Antibody Fv designs against a Paraburkholderia lacunae cytoplasmic protein

The target is a cytoplasmic protein from Paraburkholderia lacunae, or possibly one domain of it: MIEDRDLALEVSNRMLKINASIDDSIIFVQQHCSVEEIERFKMAMGEVMYKVFEEALIPIYKKHPDLVPKGQRVSGIND

The starting Fv, with the heavy and light chains each numbered sequentially: VH: QVQLQQSGPGLVKPSQTLSLTCGISGDSVSNSDSAWNWLRQSPSRGLEWLGRTEFLSEWRNDYAVSMKSRITINPDTSRNQFSLQLNSVTPEDTAVYYCARNSIRPGLFYGYAFDVWGRGTLVTVSS VL: QSVLTQPPSASGTPGQRVTISCSGSSSIINGLKVNWYQQVPGKPPKLLIYYAYLHPSGVSDRFSGSKSGTSASLAISGLQSEDEADYYCEAFDKDENASVFGGGTKLTVL

A model of the two together, with the target as the first chain:
Amino acid sequence: MIEDRDLALEVSNRMLKINASIDDSIIFVQQHCSVEEIERFKMAMGEVMYKVFEEALIPIYKKHPDLVPKGQRVSGIND
Amino acid sequence: QVQLQQSGPGLVKPSQTLSLTCGISGDSVSNSDSAWNWLRQSPSRGLEWLGRTEFLSEWRNDYAVSMKSRITINPDTSRNQFSLQLNSVTPEDTAVYYCARNSIRPGLFYGYAFDVWGRGTLVTVSS
Amino acid sequence: QSVLTQPPSASGTPGQRVTISCSGSSSIINGLKVNWYQQVPGKPPKLLIYYAYLHPSGVSDRFSGSKSGTSASLAISGLQSEDEADYYCEAFDKDENASVFGGGTKLTVL
């Protein structure tokens, strides 16, 4: 996806921060909302976070396998 | 490490209630990052999901459509376990029954996988 | 009635690569986070691959997952006799709020 490794690193970090912010919002909803709202929001945002992984992170990792977070193994990339 | 210990009788007569219990160590049945499931496996039907209990802001249960009329799954926070009751059993309910944990992984993204399984309990429904 | 379809059997010789497919109706598998399990006779299923691509700790790198369109695949490289087992795919059905399993594939190592 992104050829320059330093730029790819920066973009991957920005994508991880986006998912962390979505996760923070899920935690907030879990603490304040009804069970139906929690389930609906968690399921919907889980799909958004996975789409960020599939569409942004996977292409970056295919080009730069060393950027996969430590402890994470992804099929066909850093396995 | 999370482990699941199953208990319950292996022989049940037709029309009676099948009852199984799954004890949890290394996690809590009320942990909102986990969901607790019963499944079964037979040669004719393969692996089947039966139902799930999970705590979000209150307890929520979901059951397979085919099982809804006969199944109950109950959490027990004081004993850190969850149970399966299946009413009005027939020989077609003969299977190996499993309890299993769904992991809901915060951080990178959310999803469901059965990452911890009990050893299984063969339940035979026979006269 | 939502069913994931797997070939009933697969085989290979030691050292070879074997691929097991998983397909379903467009209502089930499209966009799904497909999980793969290995079951050795007499034991419960063991999670091999989750969310199509990810490896749990302790699972060999010889197992890898992929998906394309409405199909998911498990690949086993460097085939070993210990890989002889049943393999199941699984996905979550959002409409039924339920997990759905494939029929399983019996892998024989020749």

All structures and effects on binding described here are computer predictions, not measurements.

1. The first candidate carries heavy R60Y, in CDR-H2. In the starting design, which is the initial reference, R60 lies against target V35 and E39 and forms a salt bridge with E39. The change is predicted to leave binding about the same, so it is not kept. The tyrosine covers both residues without the charge pair, which suggests that this salt bridge adds little.

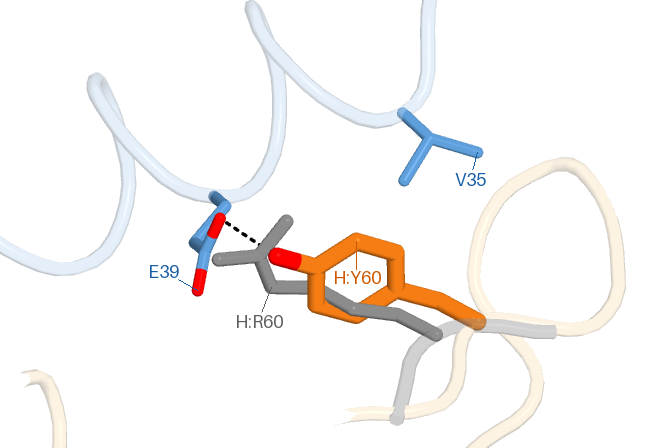
Heavy R60Y beside target V35 and E39, with the old side chain in gray, the new one in orange and target residues in blue. Here and below, any dashes link polar atoms that lie close in one sampled model; the text follows the consensus of the predictions, so the two can differ.

2. Heavy Y110N + Y112V replaces two CDR-H3 aromatics. Y110 hydrogen-bonds to target D23 and packs against D23, I26, K42 and M49, while Y112 rests on target M43. Predicted binding hardly moves, and the reference stays. Neither smaller residue holds a steady contact with the target. The contacts do not explain why so much can be lost at no apparent cost.

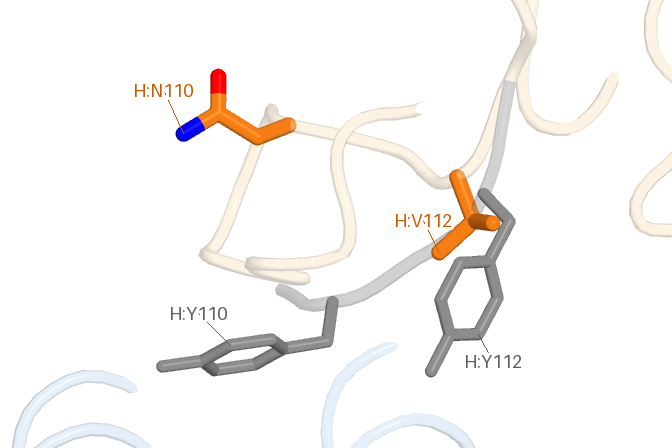
Heavy Y110N + Y112V, with the old binder laid onto the new pose and no target residue near enough to draw.

3. Heavy Y110T changes only the tyrosine that reaches target D23, I26, K42 and M49. Again, no real difference in binding is predicted, and the change is dropped. The threonine just grazes target K42 and G46. Heavy Y112 leaves target M43, and light K67 gains a hydrogen bond to target Y50. With two small replacements tolerated, Y110 seems to matter less than its many contacts imply.

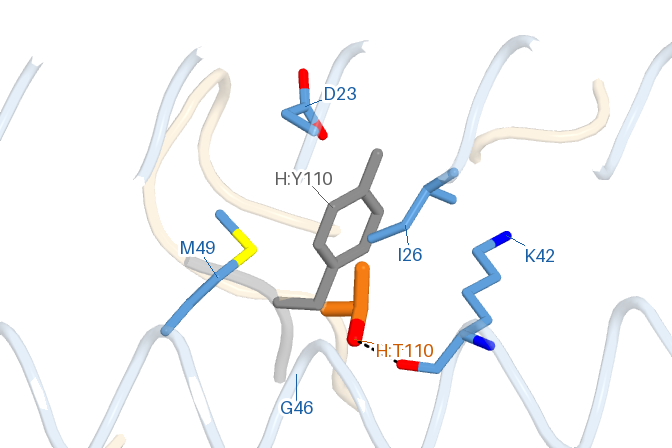
Heavy Y110T with target D23, I26, K42, G46 and M49.

4. Heavy P106I + light Y53S pairs a CDR-H3 position that has no steady target contact with a well-connected one in CDR-L2. Light Y53 hydrogen-bonds to target E54 and also makes backbone hydrogen bonds with target S75. This candidate is predicted to diminish binding and is set aside. I106 finds no lasting contact either. S53 keeps the bonds to S75 but loses the one to E54, and light H55 loses a hydrogen bond to target R73. Serine is probably too short to stand in for tyrosine, although removing the proline could also unsettle CDR-H3.

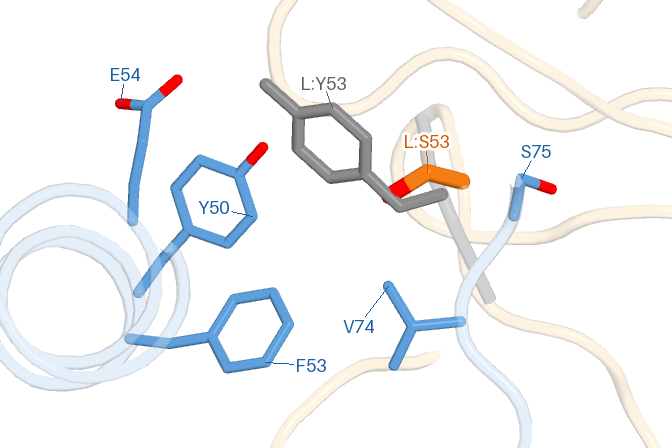
Light Y53S with target Y50, F53, E54, V74 and S75.

5. Heavy G107L + light Y53D alters a CDR-H3 glycine with no steady target contact, along with the tyrosine that bonds to target E54 and S75. The pair is predicted to diminish binding sharply, and the reference is unchanged. The modelled complex is too uncertain for its contacts to be read. An aspartate near E54 would replace a hydrogen bond with repulsion between like charges, which is a plausible cause, but the two changes cannot be separated.

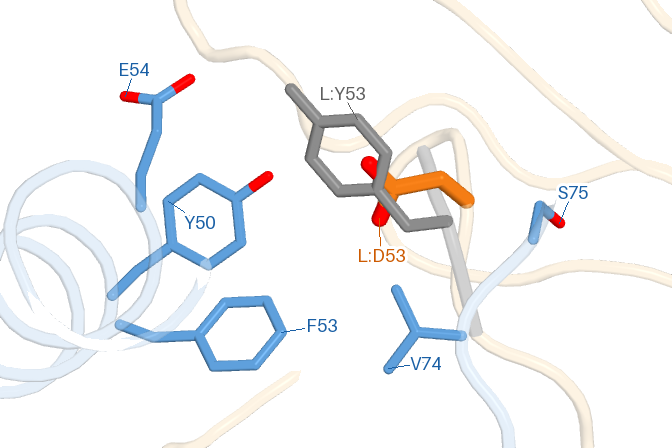
Light Y53D with target Y50, F53, E54, V74 and S75.

6. Light L54E falls in CDR-L2, where the leucine packs against target F53 and Q72. It is predicted to diminish binding and is not carried forward. The glutamate still lies on F53 and now hydrogen-bonds to Q72. That bond probably fails to repay the cost of drawing a charged group out of water and placing it against an aromatic ring.

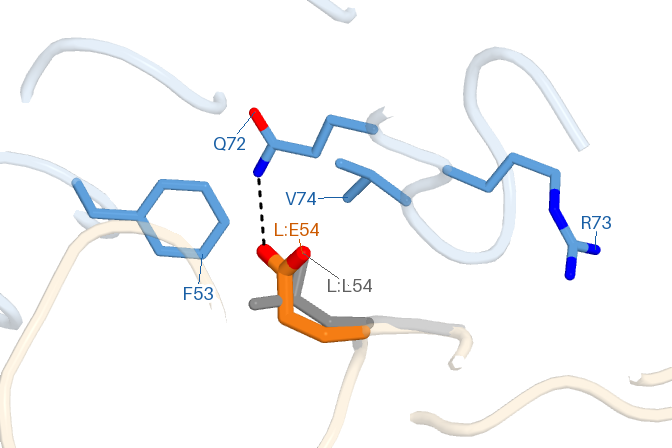
Light L54E with target F53, Q72, R73 and V74.

7. Heavy F109I swaps the CDR-H3 ring that sits on target M49, Y50 and F53 for a branched aliphatic side chain. Binding is predicted to hold level, so F109 stays. The isoleucine loses M49 but keeps both aromatic partners, and light K67 picks up a hydrogen bond to target Y50. Hydrophobic cover of Y50 and F53 appears to be enough here, with or without a ring.

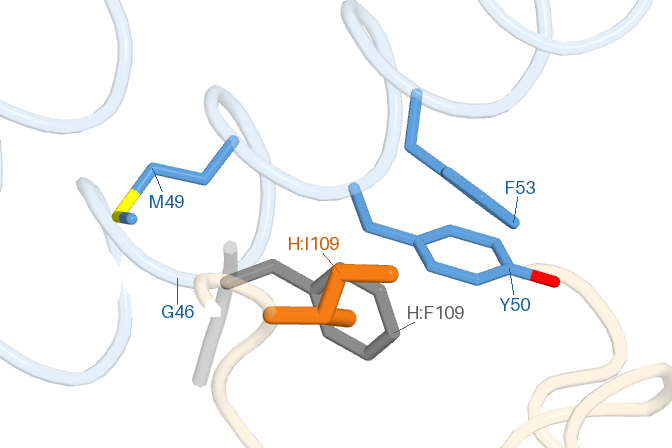
Heavy F109I with target G46, M49, Y50 and F53.

8. Heavy E58Y changes a CDR-H2 residue whose only partner is target V35. The tyrosine is predicted to diminish binding, and the reference keeps E58. Y58 still touches V35, but heavy L56 loses its contact there and heavy Y112 comes off target M43, while heavy S57 and light K67 gain hydrogen bonds. The larger ring may displace existing packing without adding much of its own.

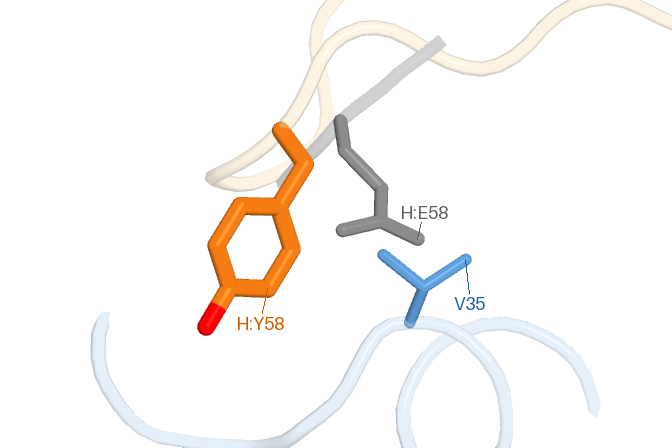
Heavy E58Y next to target V35.

9. Heavy R60Y + light L32G revisits the arginine on target V35 and E39 and removes a CDR-L1 side chain that has no steady target contact. Together they are predicted to boost binding, and this candidate becomes the reference. Y60 packs on V35 and E39, G32 brushes target Y50, and light L54 gains contact with target V74. Since R60Y alone was neutral, the gain probably comes from L32G or from the combination. Glycine may let the light chain settle more comfortably near Y50, though the contacts offer little evidence for a mechanism.

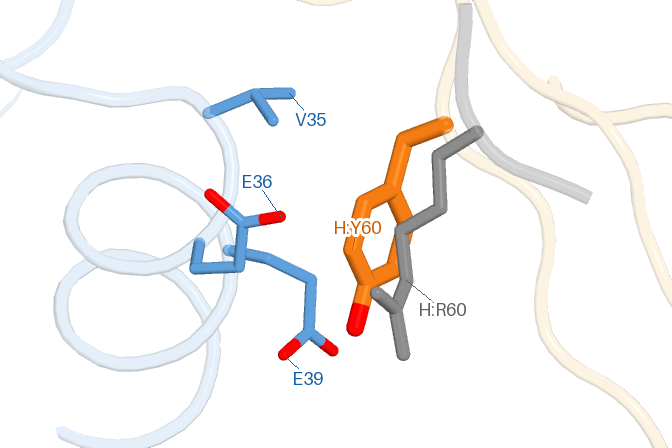
Heavy R60Y with target V35, E36 and E39.

10. Light Y53G + L54Q changes two neighbors in CDR-L2. In the new reference, Y53 packs against and hydrogen-bonds to target E54 and has backbone bonds with S75, while L54 lies on target F53 and V74. The prediction is diminished binding, so both original residues remain. G53 retains only the S75 bonds, and Q54 keeps F53 but loses V74. Other contacts shift too: light Y51 loses its bond to target Y50, and heavy F109 reaches target Y61 and P69. Either change could be responsible, as one removes a tyrosine side chain and the other makes a hydrophobic contact polar.

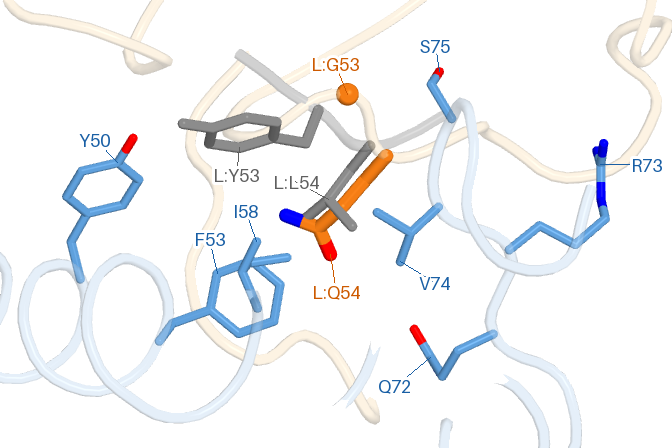
Light Y53G + L54Q with target Y50, F53, I58, Q72, R73, V74 and S75.

11. Heavy Y60V shrinks the side chain covering target V35 and E39. It is predicted neither to boost nor to diminish binding, and Y60 is retained. The valine makes only glancing contact with those two residues. Tyrosine has now matched both arginine and valine, so this position seems largely indifferent to size and charge.

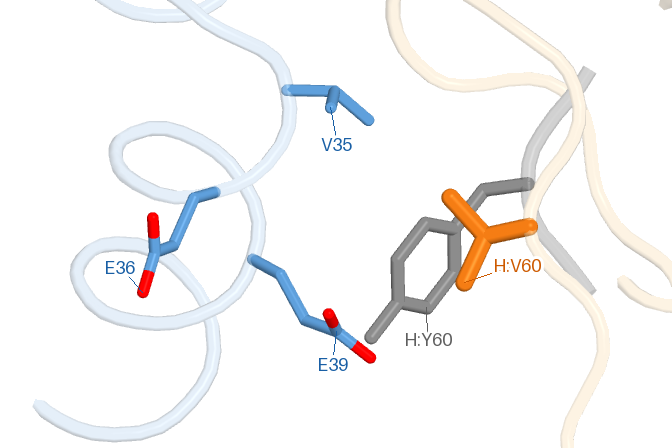
Heavy Y60V with target V35, E36 and E39.

12. Heavy L56Y replaces the CDR-H2 leucine that nestles against V35, I38 and E39 on a target helix. This change is predicted to diminish binding and is discarded. The tyrosine keeps I38 and reaches target K42 but gives up V35 and E39. A compact, branched side chain likely fits this patch better than a long, flat one.

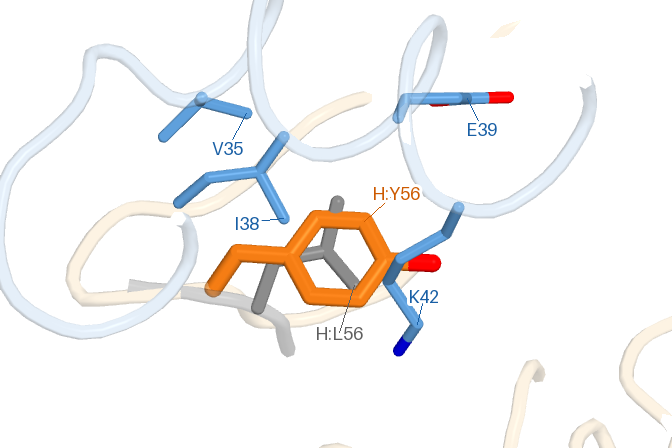
Heavy L56Y with target V35, I38, E39 and K42.

13. Light H55L sits in CDR-L2, alongside the target's C-terminal loop. The histidine hydrogen-bonds to target R73 and S75, packs on both and on D79, and pairs with R73 backbone to backbone. Leucine is predicted to boost binding, and the reference now includes it. It keeps the backbone bond and the packing on R73 and S75, but loses the other hydrogen bonds and D79. Light Y53 also gains contact with target I58. The histidine's bonds may have been worth little in competition with water, whereas leucine can cover the same loop without burying polar atoms.

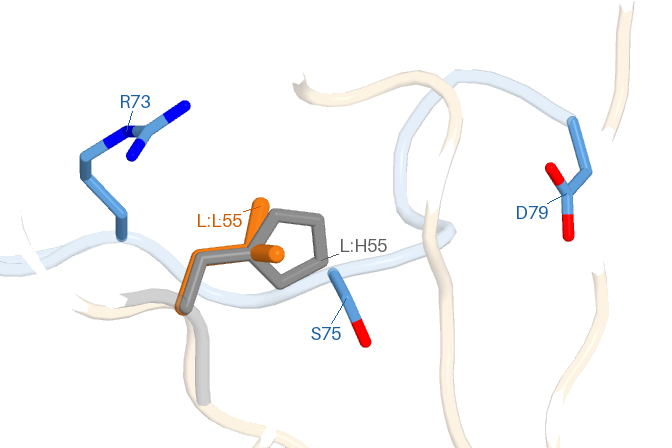
Light H55L with target R73, S75 and D79.

14. Light Y51W enlarges a CDR-L2 residue that packs on target Y50 and shares a hydrogen bond with it involving the backbone. Predicted binding is essentially unchanged, and the reference stands. The tryptophan loses that bond but spans target Y50 and F53, and light Y53 also reaches F53. Meanwhile heavy F109 loses target M49 and heavy Y110 loses target K42, so gains and losses may simply cancel.

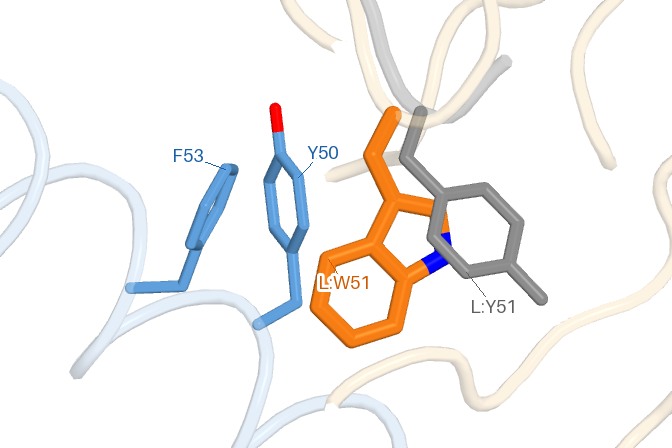
Light Y51W with target Y50 and F53.

15. Light P56N changes a CDR-L2 residue whose one contact is a backbone hydrogen bond to target R73. No appreciable effect on binding is predicted, and the proline stays. Asparagine makes the same bond, as expected for a contact that depends on the main chain.

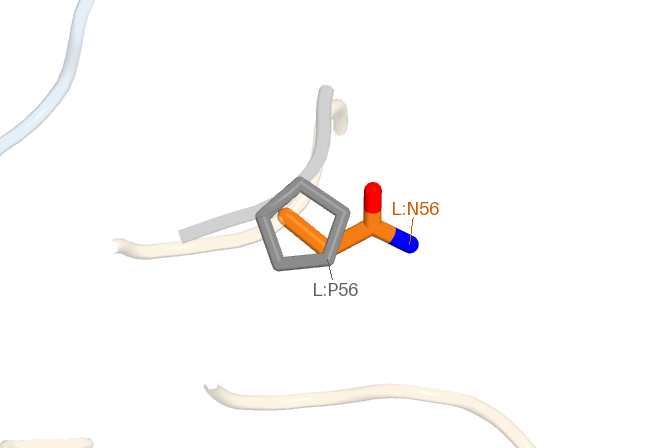
Light P56N, with no target residue close enough to be shown.

16. Heavy G107F adds a ring to CDR-H3 where the glycine has no steady target contact. It is predicted to boost binding, and the candidate takes over as the reference. F107 packs against target L16, F53, Y61, P69 and Q72. Heavy L108 gains target A20, while light L54 no longer touches Q72. The ring probably fills a mostly hydrophobic hollow that glycine left empty. Position 107 can evidently take bulk, which casts more suspicion on light Y53D in candidate 5, although leucine was never tried here alone.

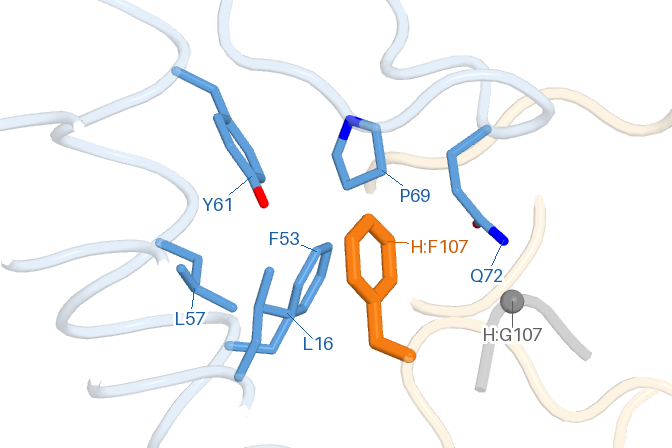
Heavy G107F with target L16, F53, L57, Y61, P69 and Q72, the old binder laid onto the new pose.

The best design overall is candidate 16, with heavy R60Y + G107F and light L32G + H55L. These changes are predicted to boost binding greatly over the start, and the modelled interface is confident.

Its sequence is: VH: QVQLQQSGPGLVKPSQTLSLTCGISGDSVSNSDSAWNWLRQSPSRGLEWLGRTEFLSEWYNDYAVSMKSRITINPDTSRNQFSLQLNSVTPEDTAVYYCARNSIRPFLFYGYAFDVWGRGTLVTVSS VL: QSVLTQPPSASGTPGQRVTISCSGSSSIINGGKVNWYQQVPGKPPKLLIYYAYLLPSGVSDRFSGSKSGTSASLAISGLQSEDEADYYCEAFDKDENASVFGGGTKLTVL

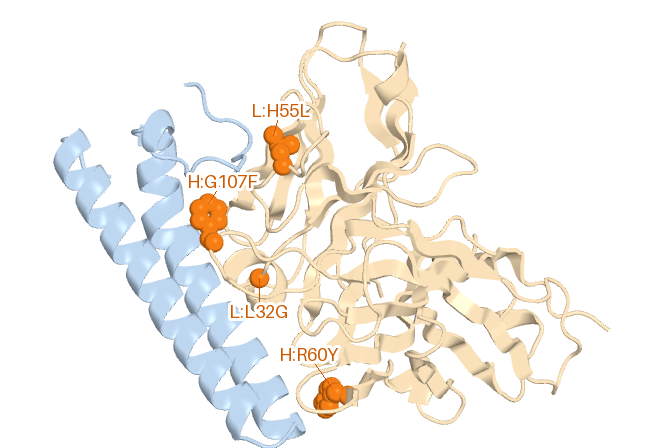
The final complex, with the target in pale blue, the binder in pale orange and side chains that differ from the start as orange spheres.

For this target, the predictions favor hydrophobic cover of the area around its Y50 and F53. That means an aromatic ring at heavy 107 reaching toward target L16, Y61 and P69, phenylalanine or isoleucine at heavy 109, an aromatic at light 51 and leucine at light 54. Along the target's R73 to S75 loop, they favor keeping the backbone hydrogen bonds of CDR-L2, with leucine at light 55. Tyrosine is the safest choice at light 53, facing target E54, though every replacement there came with a second change. On the helix bearing target V35 and I38, leucine suits heavy 56. Glycine at light 32 appears helpful, at least alongside heavy Y60.

Heavy 60, 110 and 112 and light 56 look tolerant of the replacements tried. The predictions argue against tyrosine at heavy 56 or 58, against a charged or probably any polar side chain at light 54, and, more tentatively, against a small or acidic residue at light 53.